Side-chain edits in a minibinder designed against RaiA

The target was RaiA, a ribosome-associated translation inhibitor from Burkholderiales, of which the sequence used may represent a single domain. The site lay across two helices, with a strand and several loops alongside. All structures and binding effects described here were inferred by computation, and none was observed experimentally.

Target sequence: MQNSLQILFRDIPSSEAIDAEIRKRVAKLEKLCGDLMSCQVSVESEANHKTQGKLFRVRVDVTAPGTELVVDGSRTSNEDAYVAVRDSFDAMTRQVEEFVQRRRGDVKTHTA

Starting binder sequence: SVRAALREAAERLRSPEGVEEARRILEDIVRRHPELEDELVIAFSSVYSLAKPGRFSPEEARERRALLRAELRSLAQ

Here is the predicted structure of the unmutated complex.
Amino acid sequence: MQNSLQILFRDIPSSEAIDAEIRKRVAKLEKLCGDLMSCQVSVESEANHKTQGKLFRVRVDVTAPGTELVVDGSRTSNEDAYVAVRDSFDAMTRQVEEFVQRRRGDVKTHTA
Amino acid sequence: SVRAALREAAERLRSPEGVEEARRILEDIVRRHPELEDELVIAFSSVYSLAKPGRFSPEEARERRALLRAELRSLAQ
Repeated sequence: MQNSLQILFRDIPSSEAIDAEIRKRVAKLEKLCGDLMSCQVSVESEANHKTQGKLFRVRVDVTAPGTELVVDGSRTSNEDAYVAVRDSFDAMTRQVEEFVQRRRGDVKTHTA
Repeated sequence: SVRAALREAAERLRSPEGVEEARRILEDIVRRHPELEDELVIAFSSVYSLAKPGRFSPEEARERRALLRAELRSLAQ
């Protein structure tokens, strides 16, 4: 999945440190579920690029077998860009865990 | 130089007491070099968040300072 990971900075300069933090969190998702196929992460701010009062929004899109998992970042936006990254990936972690649980339940129902 | 100032801010962030000085260093960089404001937007987001009392637990603040130090060291290259 790291070869199918795209990280986009929209209306803000790119950051090697945020890129590295995102890659670390994607690797944790891969450990939760080896079936994840691709990931796109976008980091953006409000159109006003002033240094105070700016909110950062991190969207995470994960392609899994038979579905797309999306955190659009609207509920996890934050004035600290690193907090926005953490909170969006925490939300995606919950979705991946739920996806894994449903697939395990599907396997069990097929064997019954 | 700007690189030296960024490294100094990163060193100040080794402790919670250095957050305010790191903020002042970053503000001074932009005052002297207004063209760098956009490049520092992420660093400012984190230092302003860290400077707010009660925003983070001590453990969270330590983690946030480590991430901000990494940002500043990357910018100083």

On the target, one helix carried Glu16, Ala17, Ile18, Ala20 and Glu21, and the other Ala81, Tyr82, Val83 and Arg86. The strand contributed Phe56, and the loops Pro13, Ser15, Lys54, Glu79 and Asp80. The 77-residue binder faced this surface with its third and fourth helices and the loop between them, which held a Phe56 of its own. Each mutant was made from, and compared with, the working design, meaning the best design up to that point.

1. Under the edit of binder Phe56 to Tyr, the interface was predicted to become far weaker. The loop phenylalanine had packed against target Val83, whereas the mutant could not be placed on the target with confidence. The added hydroxyl may have been poorly tolerated in a nonpolar contact, although no reliable structure was available to confirm this. Phenylalanine was retained.

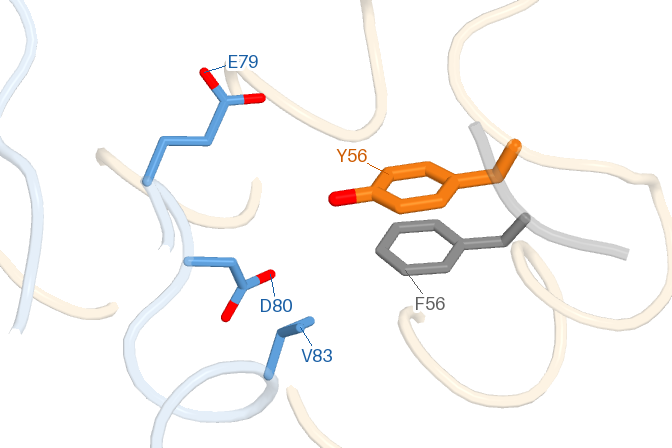
Binder Phe56 to Tyr near target Glu79, Asp80 and Val83, with the old side chain in gray, the new one in orange and target residues in blue. The close-ups each come from a single predicted structure, whose polar contacts are dashed; some don't hold up in repeat predictions, and the text doesn't count them.

2. The combined change of Glu39 to Asp, Phe44 to Leu, Ser46 to Ala and Tyr48 to His, all in the third helix, hurt predicted binding and was dropped. Binder Phe44 and Tyr48 had rested on target Thr51, with Tyr48 also reaching target Gln52, and neither replacement held a steady contact. Binder Ala46 packed on target Tyr82, position 39 still only grazed target Pro13, and binder Glu60 lost its salt bridge to target Arg86. Lost aromatic packing was a plausible cause, but no edit could be singled out.

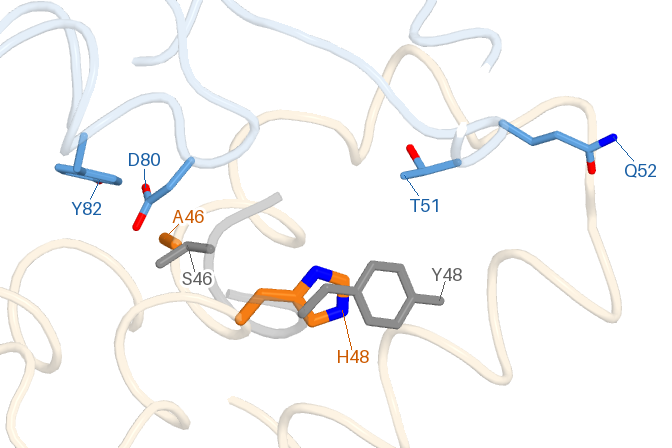
Binder Ser46 to Ala and Tyr48 to His, with target Thr51, Gln52, Asp80 and Tyr82.

3. If Lys52 to Ala was introduced into the binder loop, binding was expected to weaken. The lysine had formed a salt bridge with target Glu79, which alanine could not replace, and binder Arg55 lost its bridge to the same glutamate. New packing on target Phe56 and Tyr82 apparently did not compensate for the lost charge pairing, and lysine stayed.

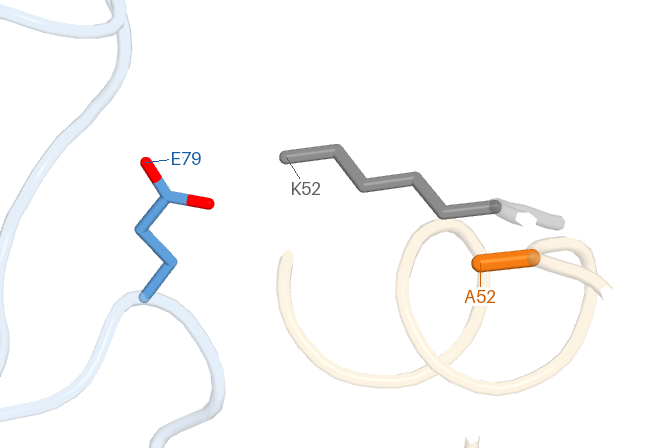
Binder Lys52 to Ala beside target Glu79.

4. When introduced into the binder's fourth helix, Arg64 to His improved predicted binding. The arginine had held a positive charge close to target Arg25 and Arg86. Histidine, shorter and mostly uncharged, instead hydrogen bonded to target Asp80 and packed on target Tyr82. The edit probably exchanged a repulsion for useful contacts, and this mutant became the working design.

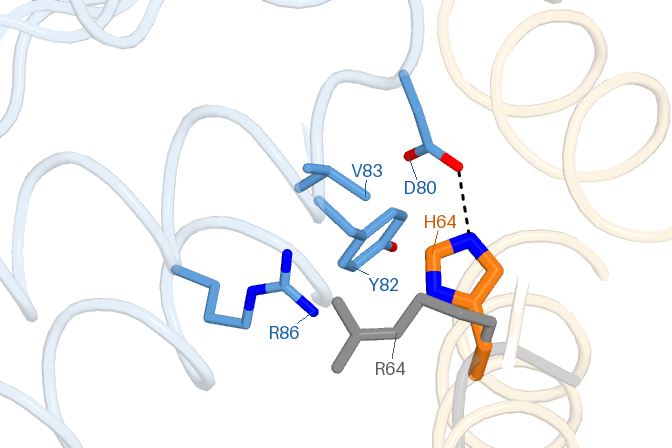
Binder Arg64 to His among target Asp80, Tyr82, Val83 and Arg86.

5. Taken on its own, Ala70 to Phe appeared to favor binding in the model. From the fourth helix, alanine had scarcely reached target Ala17, whereas the ring lay across target Ala17 and Ala20. Binder Ser74 also gained packing on target Glu16. Small alanines leave an open nonpolar surface on a helix, which a large ring could plausibly cover. The edit was carried forward.

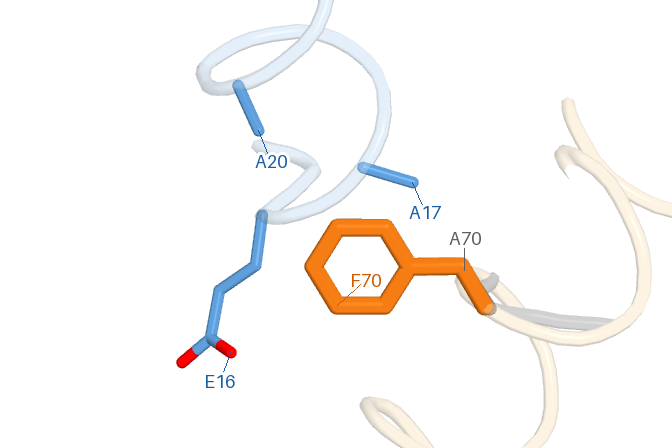
Binder Ala70 to Phe opposite target Glu16, Ala17 and Ala20.

6. Ser49 to Arg greatly weakened predicted binding. This third-helix serine had sat against target Asp80 and hydrogen bonded to it, while the mutant yielded no reliable arrangement of the complex. Although arginine complements aspartate in charge, its long side chain probably did not fit a space suited to a small hydroxyl. Serine was kept.

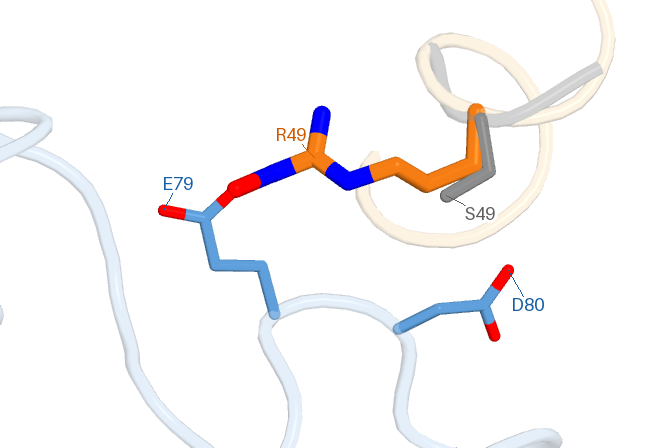
Binder Ser49 to Arg near target Glu79 and Asp80.

7. Under Glu71 to Lys, the modelled interface became far weaker, and the edit was discarded. From the fourth helix, the glutamate had hydrogen bonded to target Ser15 and Tyr82 and packed on target Ala17. With lysine, the binder's position became uncertain. A carboxylate can accept hydrogen bonds from both hydroxyls and a charged amine cannot, which may explain the loss.

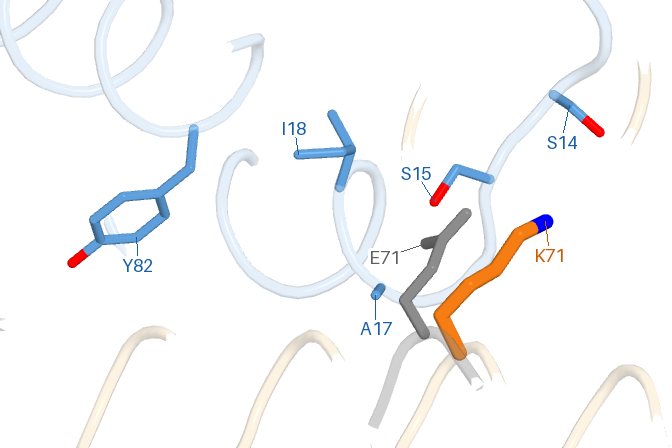
Binder Glu71 to Lys, with target Ser15, Ala17, Ile18 and Tyr82.

8. The Ser46 to Ala change, this time made alone, helped predicted binding and was adopted. Both side chains packed on target Tyr82 from the third helix, and the only new contact was binder His64 packing on target Asp80, so the contacts explained little. Alanine favors helices and avoids burying a hydroxyl, either of which could have contributed. Its effect had presumably been outweighed in mutant 2.

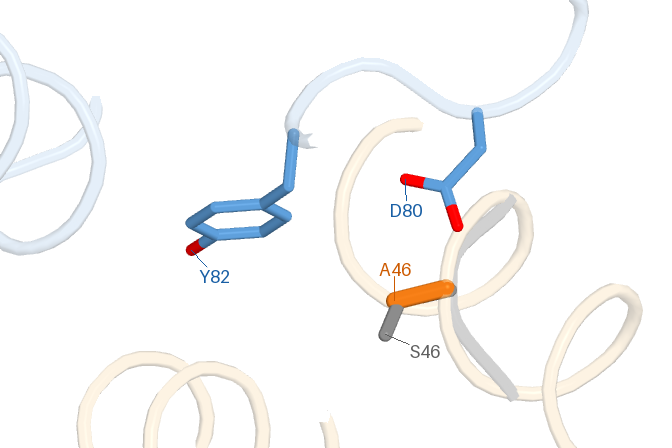
Binder Ser46 to Ala beside target Asp80 and Tyr82.

9. If Glu39 to Asn, Val41 to Ala and Ser45 to Gly in the third helix were combined with Arg55 to Gln in the loop, binding was expected to improve. All four entered the working design. Binder Asn39 still skimmed target Pro13, and binder Ala41 kept the packing on target Lys54. Glycine gave up serine's packing on target Phe56 and Asp80 and its hydrogen bond to the target Ala81 backbone, while glutamine lost arginine's hydrogen bond to target Asn78. The salt bridges of binder Lys52 and Glu60 also disappeared, as did the packing of binder Ala46. In return, binder Asp38 paired with target Lys54 and binder Ile42 packed on target Phe56. Smaller side chains may have let the helix settle differently, but no single edit could be credited.

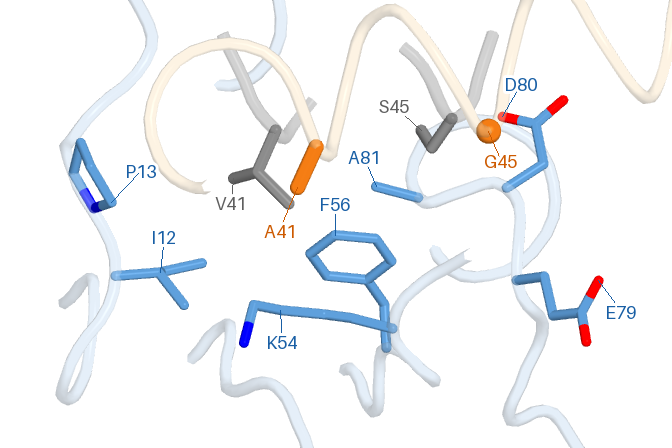
Binder Ser45 to Gly and Val41 to Ala, with target Lys54, Phe56, Glu79, Asp80 and Ala81.

10. When introduced into the fourth helix, Phe70 to Tyr had essentially no effect on predicted binding. Phenylalanine by now touched target Glu16, Ala17 and Ala20, while tyrosine kept only Ala17. A ring over that central alanine may therefore have mattered more than the flanking contacts. Phenylalanine remained.

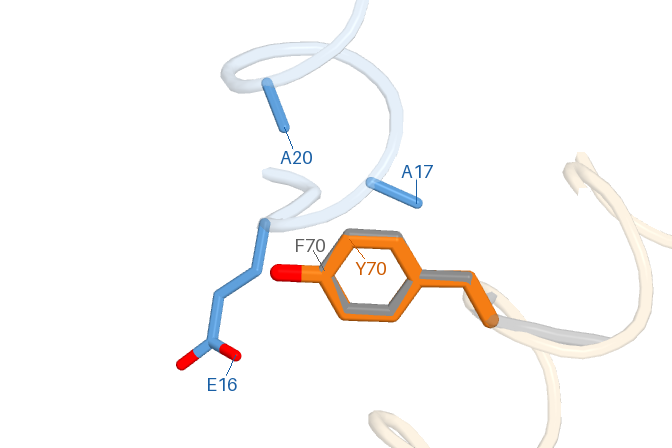
Binder Phe70 to Tyr opposite target Glu16, Ala17 and Ala20.

11. Taken on its own, Ala46 to Thr appeared to disfavor binding in the model and was rejected. Alanine now only brushed target Asp80 and Tyr82. Threonine packed on that tyrosine, but binder Phe70 lost contact with target Ala20. Since serine had also fared worse than alanine, a hydroxyl or added bulk seemed unwelcome at this third-helix position.

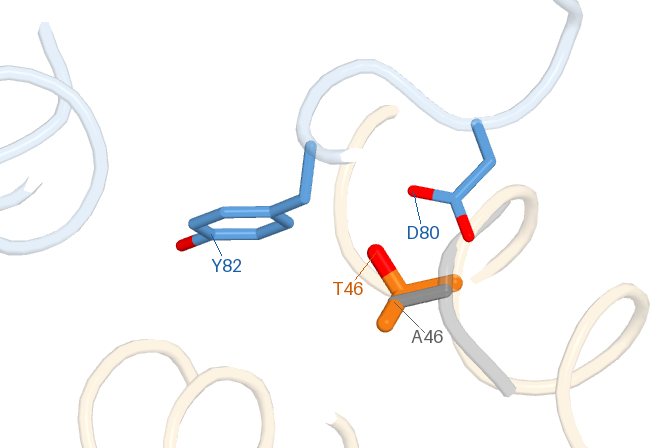
Binder Ala46 to Thr beside target Asp80 and Tyr82.

12. Together, Asp38 to Leu, Ile42 to Val, Ala46 to Gly and Glu71 to Met weakened predicted binding, and none was kept. In the third helix, binder Leu38 exchanged the salt bridge to target Lys54 for packing on target Pro13, and neither Val42 nor Gly46 reached target Tyr82. In the fourth, methionine packed on target Ala17 and Ile18 but lacked glutamate's hydrogen bonds to target Ser15 and Tyr82. Looser engagement of that tyrosine may have contributed, despite a new contact from binder Phe56, but the edits were not separable.

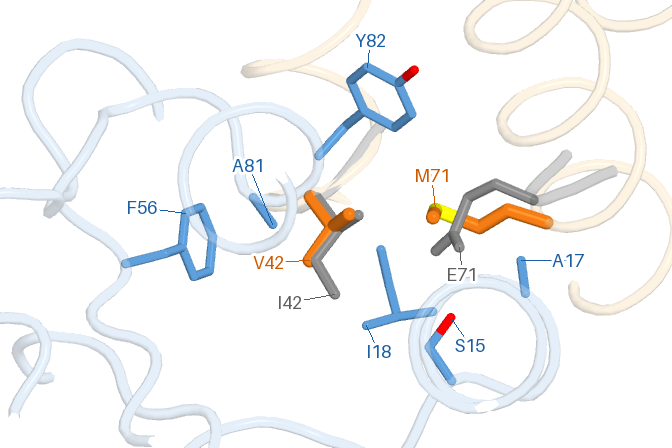
Binder Ile42 to Val and Glu71 to Met, with target Ser15, Ala17, Ile18, Phe56, Ala81 and Tyr82.

13. Under Ile42 to Met, Ala46 to Glu, His64 to Arg and Phe70 to Ala, the interface was predicted to become far weaker. Methionine traded target Ile18 and Tyr82 for target Phe9 and Ser15. Binder Glu46 brought a negative charge near target Asp80, and binder Arg64 brought a positive one near target Arg25 while losing histidine's hydrogen bond. Binder Ala70 made no steady contact. The set thus reversed two earlier gains and introduced like-charge pairs, which probably acted together. It was discarded.

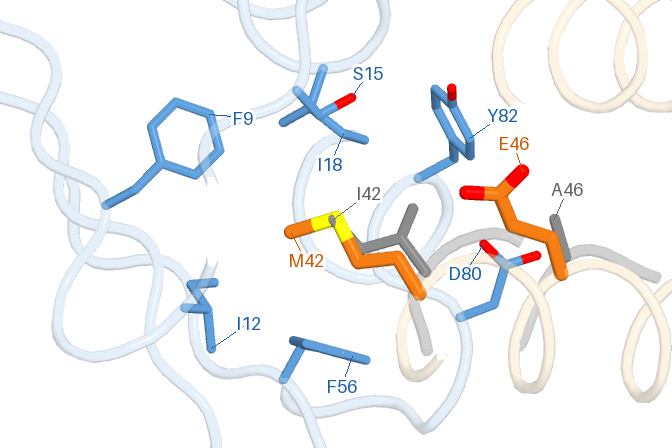
Binder Ile42 to Met and Ala46 to Glu, with target Phe9, Ser15, Ile18, Phe56, Asp80 and Tyr82.

14. The Phe56 to Val change in the binder loop hurt predicted binding and was not retained. The ring had packed on target Val83, whereas valine only grazed target Val83 and Arg86. Packing on target Lys54, Tyr82 and Ala20 was also lost elsewhere. Considered alongside the tyrosine mutant, this suggested a need for a side chain both large and wholly nonpolar.

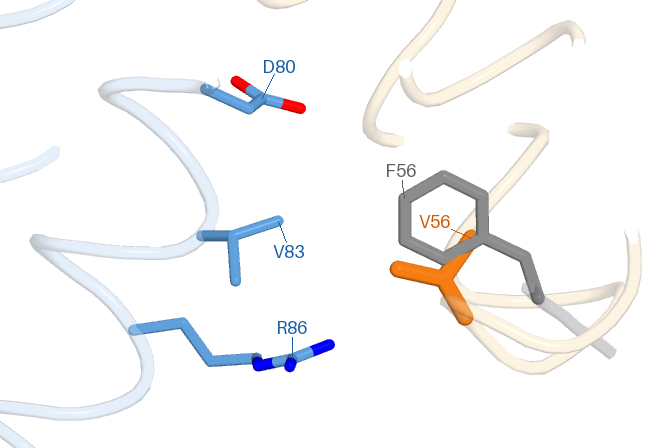
Binder Phe56 to Val near target Asp80, Val83 and Arg86.

15. If Asp38 to Glu was introduced into the third helix, binding was expected to stay about the same. The longer acid packed on target Pro13 instead of pairing with target Lys54, and binder Ala41 also lost contact with that lysine. The salt bridge thus seemed dispensable, or was offset by the new packing. Aspartate stayed.

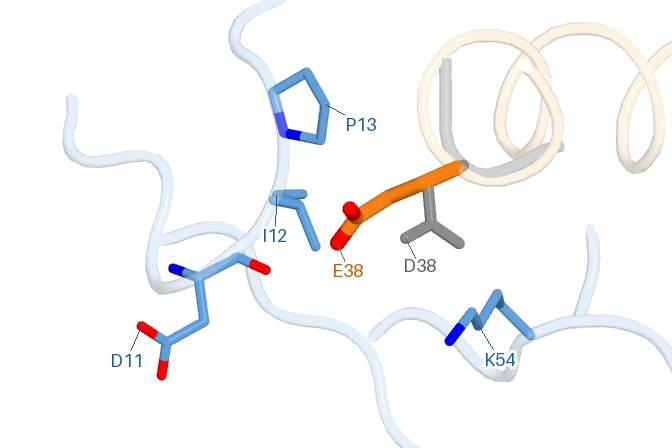
Binder Asp38 to Glu near target Pro13 and Lys54.

16. When introduced into the fourth helix, Ser74 to Val impaired predicted binding. Serine had hydrogen bonded to target Glu16, whereas valine could only pack against it, and binder Phe70 lost target Ala20. Replacing an acid's polar partner with hydrocarbon was the likely cost, and serine was retained.

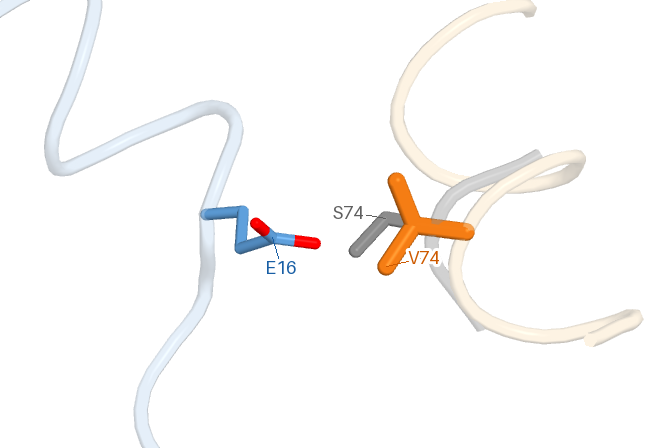
Binder Ser74 to Val beside target Glu16.

17. Taken on its own, Leu67 to Tyr appeared neutral for predicted binding. From the fourth helix, leucine had packed on target Glu21 and Tyr82, while the ring covered target Ala17, Ile18 and Tyr82. However, binder Ile42 lost target Ala81 and Tyr82, and binder Phe70 lost target Ala20. Gains and losses may have cancelled, and leucine remained.

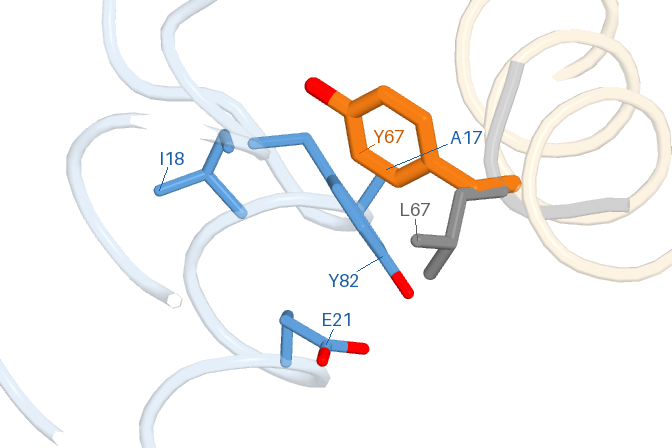
Binder Leu67 to Tyr among target Ala17, Ile18, Glu21 and Tyr82.

18. Glu11 to Ala left predicted binding essentially unchanged and was not adopted. The position lay in the binder's first helix, away from the site, and neither side chain made steady contact with the target.

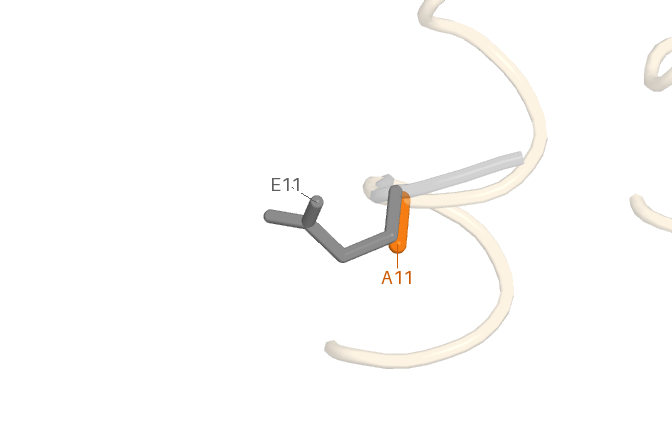
Binder Glu11 to Ala, with no target residue near enough to be drawn.

19. Under Gly45 to Asp, the modelled interface became far weaker. Glycine in the third helix had only skimmed target Glu79 and Asp80. Aspartate pressed against target Glu79, and binder Ala41 lost its packing on target Lys54. Because the uncharged serine had been accommodated earlier, placing an acid beside two target acids was the probable cause. Glycine was kept.

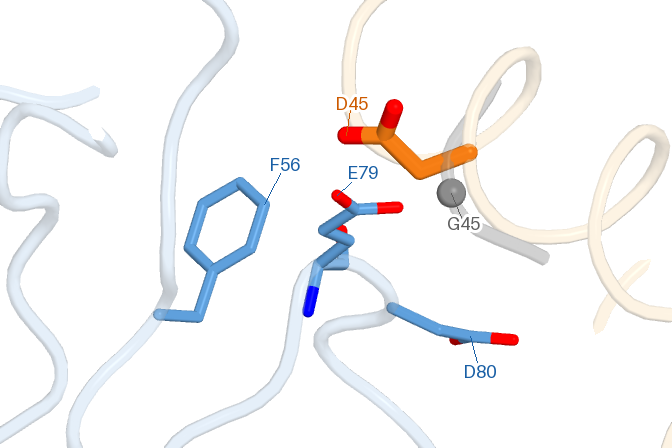
Binder Gly45 to Asp near target Phe56, Glu79 and Asp80.

The best design overall was mutant 9, which carried Glu39 to Asn, Val41 to Ala, Ser45 to Gly, Ser46 to Ala, Arg55 to Gln, Arg64 to His and Ala70 to Phe. It was predicted to bind far better than the starting design, and its interface was modelled with confidence.

Final binder sequence: SVRAALREAAERLRSPEGVEEARRILEDIVRRHPELEDNLAIAFGAVYSLAKPGQFSPEEAREHRALLRFELRSLAQ

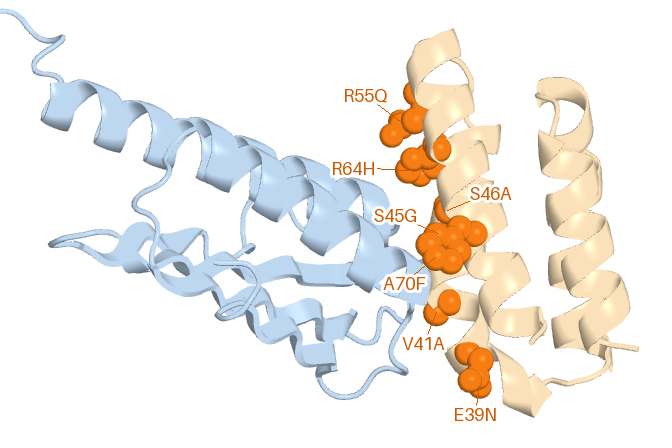
The whole final complex, with the target in pale blue, the binder in pale orange and side chains that differ from the start as orange spheres.

The predictions favored a binder that surrounded target Tyr82 and covered the nonpolar surface nearby. Binder Ile42 packed among target Ile18, Phe56, Ala81 and Tyr82, although it was never varied alone, and position 67 accepted leucine or tyrosine. Binder position 56 favored phenylalanine against target Val83, and position 70 an aromatic ring over target Ala17. The preferred polar contacts were binder Ser49 and His64 with target Asp80, binder Glu71 with target Ser15 and Tyr82, and binder Ser74 with target Glu16. Small, uncharged residues suited binder positions 45 and 46. Salt bridges were less consistent, since removing binder Lys52 was unfavorable early on, yet the final design lacked its bridge.

The predictions disfavored acids facing target Glu79 and Asp80, and arginine facing target Arg25 and Arg86. They also argued against arginine at binder position 49, lysine at 71, tyrosine or valine at 56, a hydroxyl at 46 and valine at 74.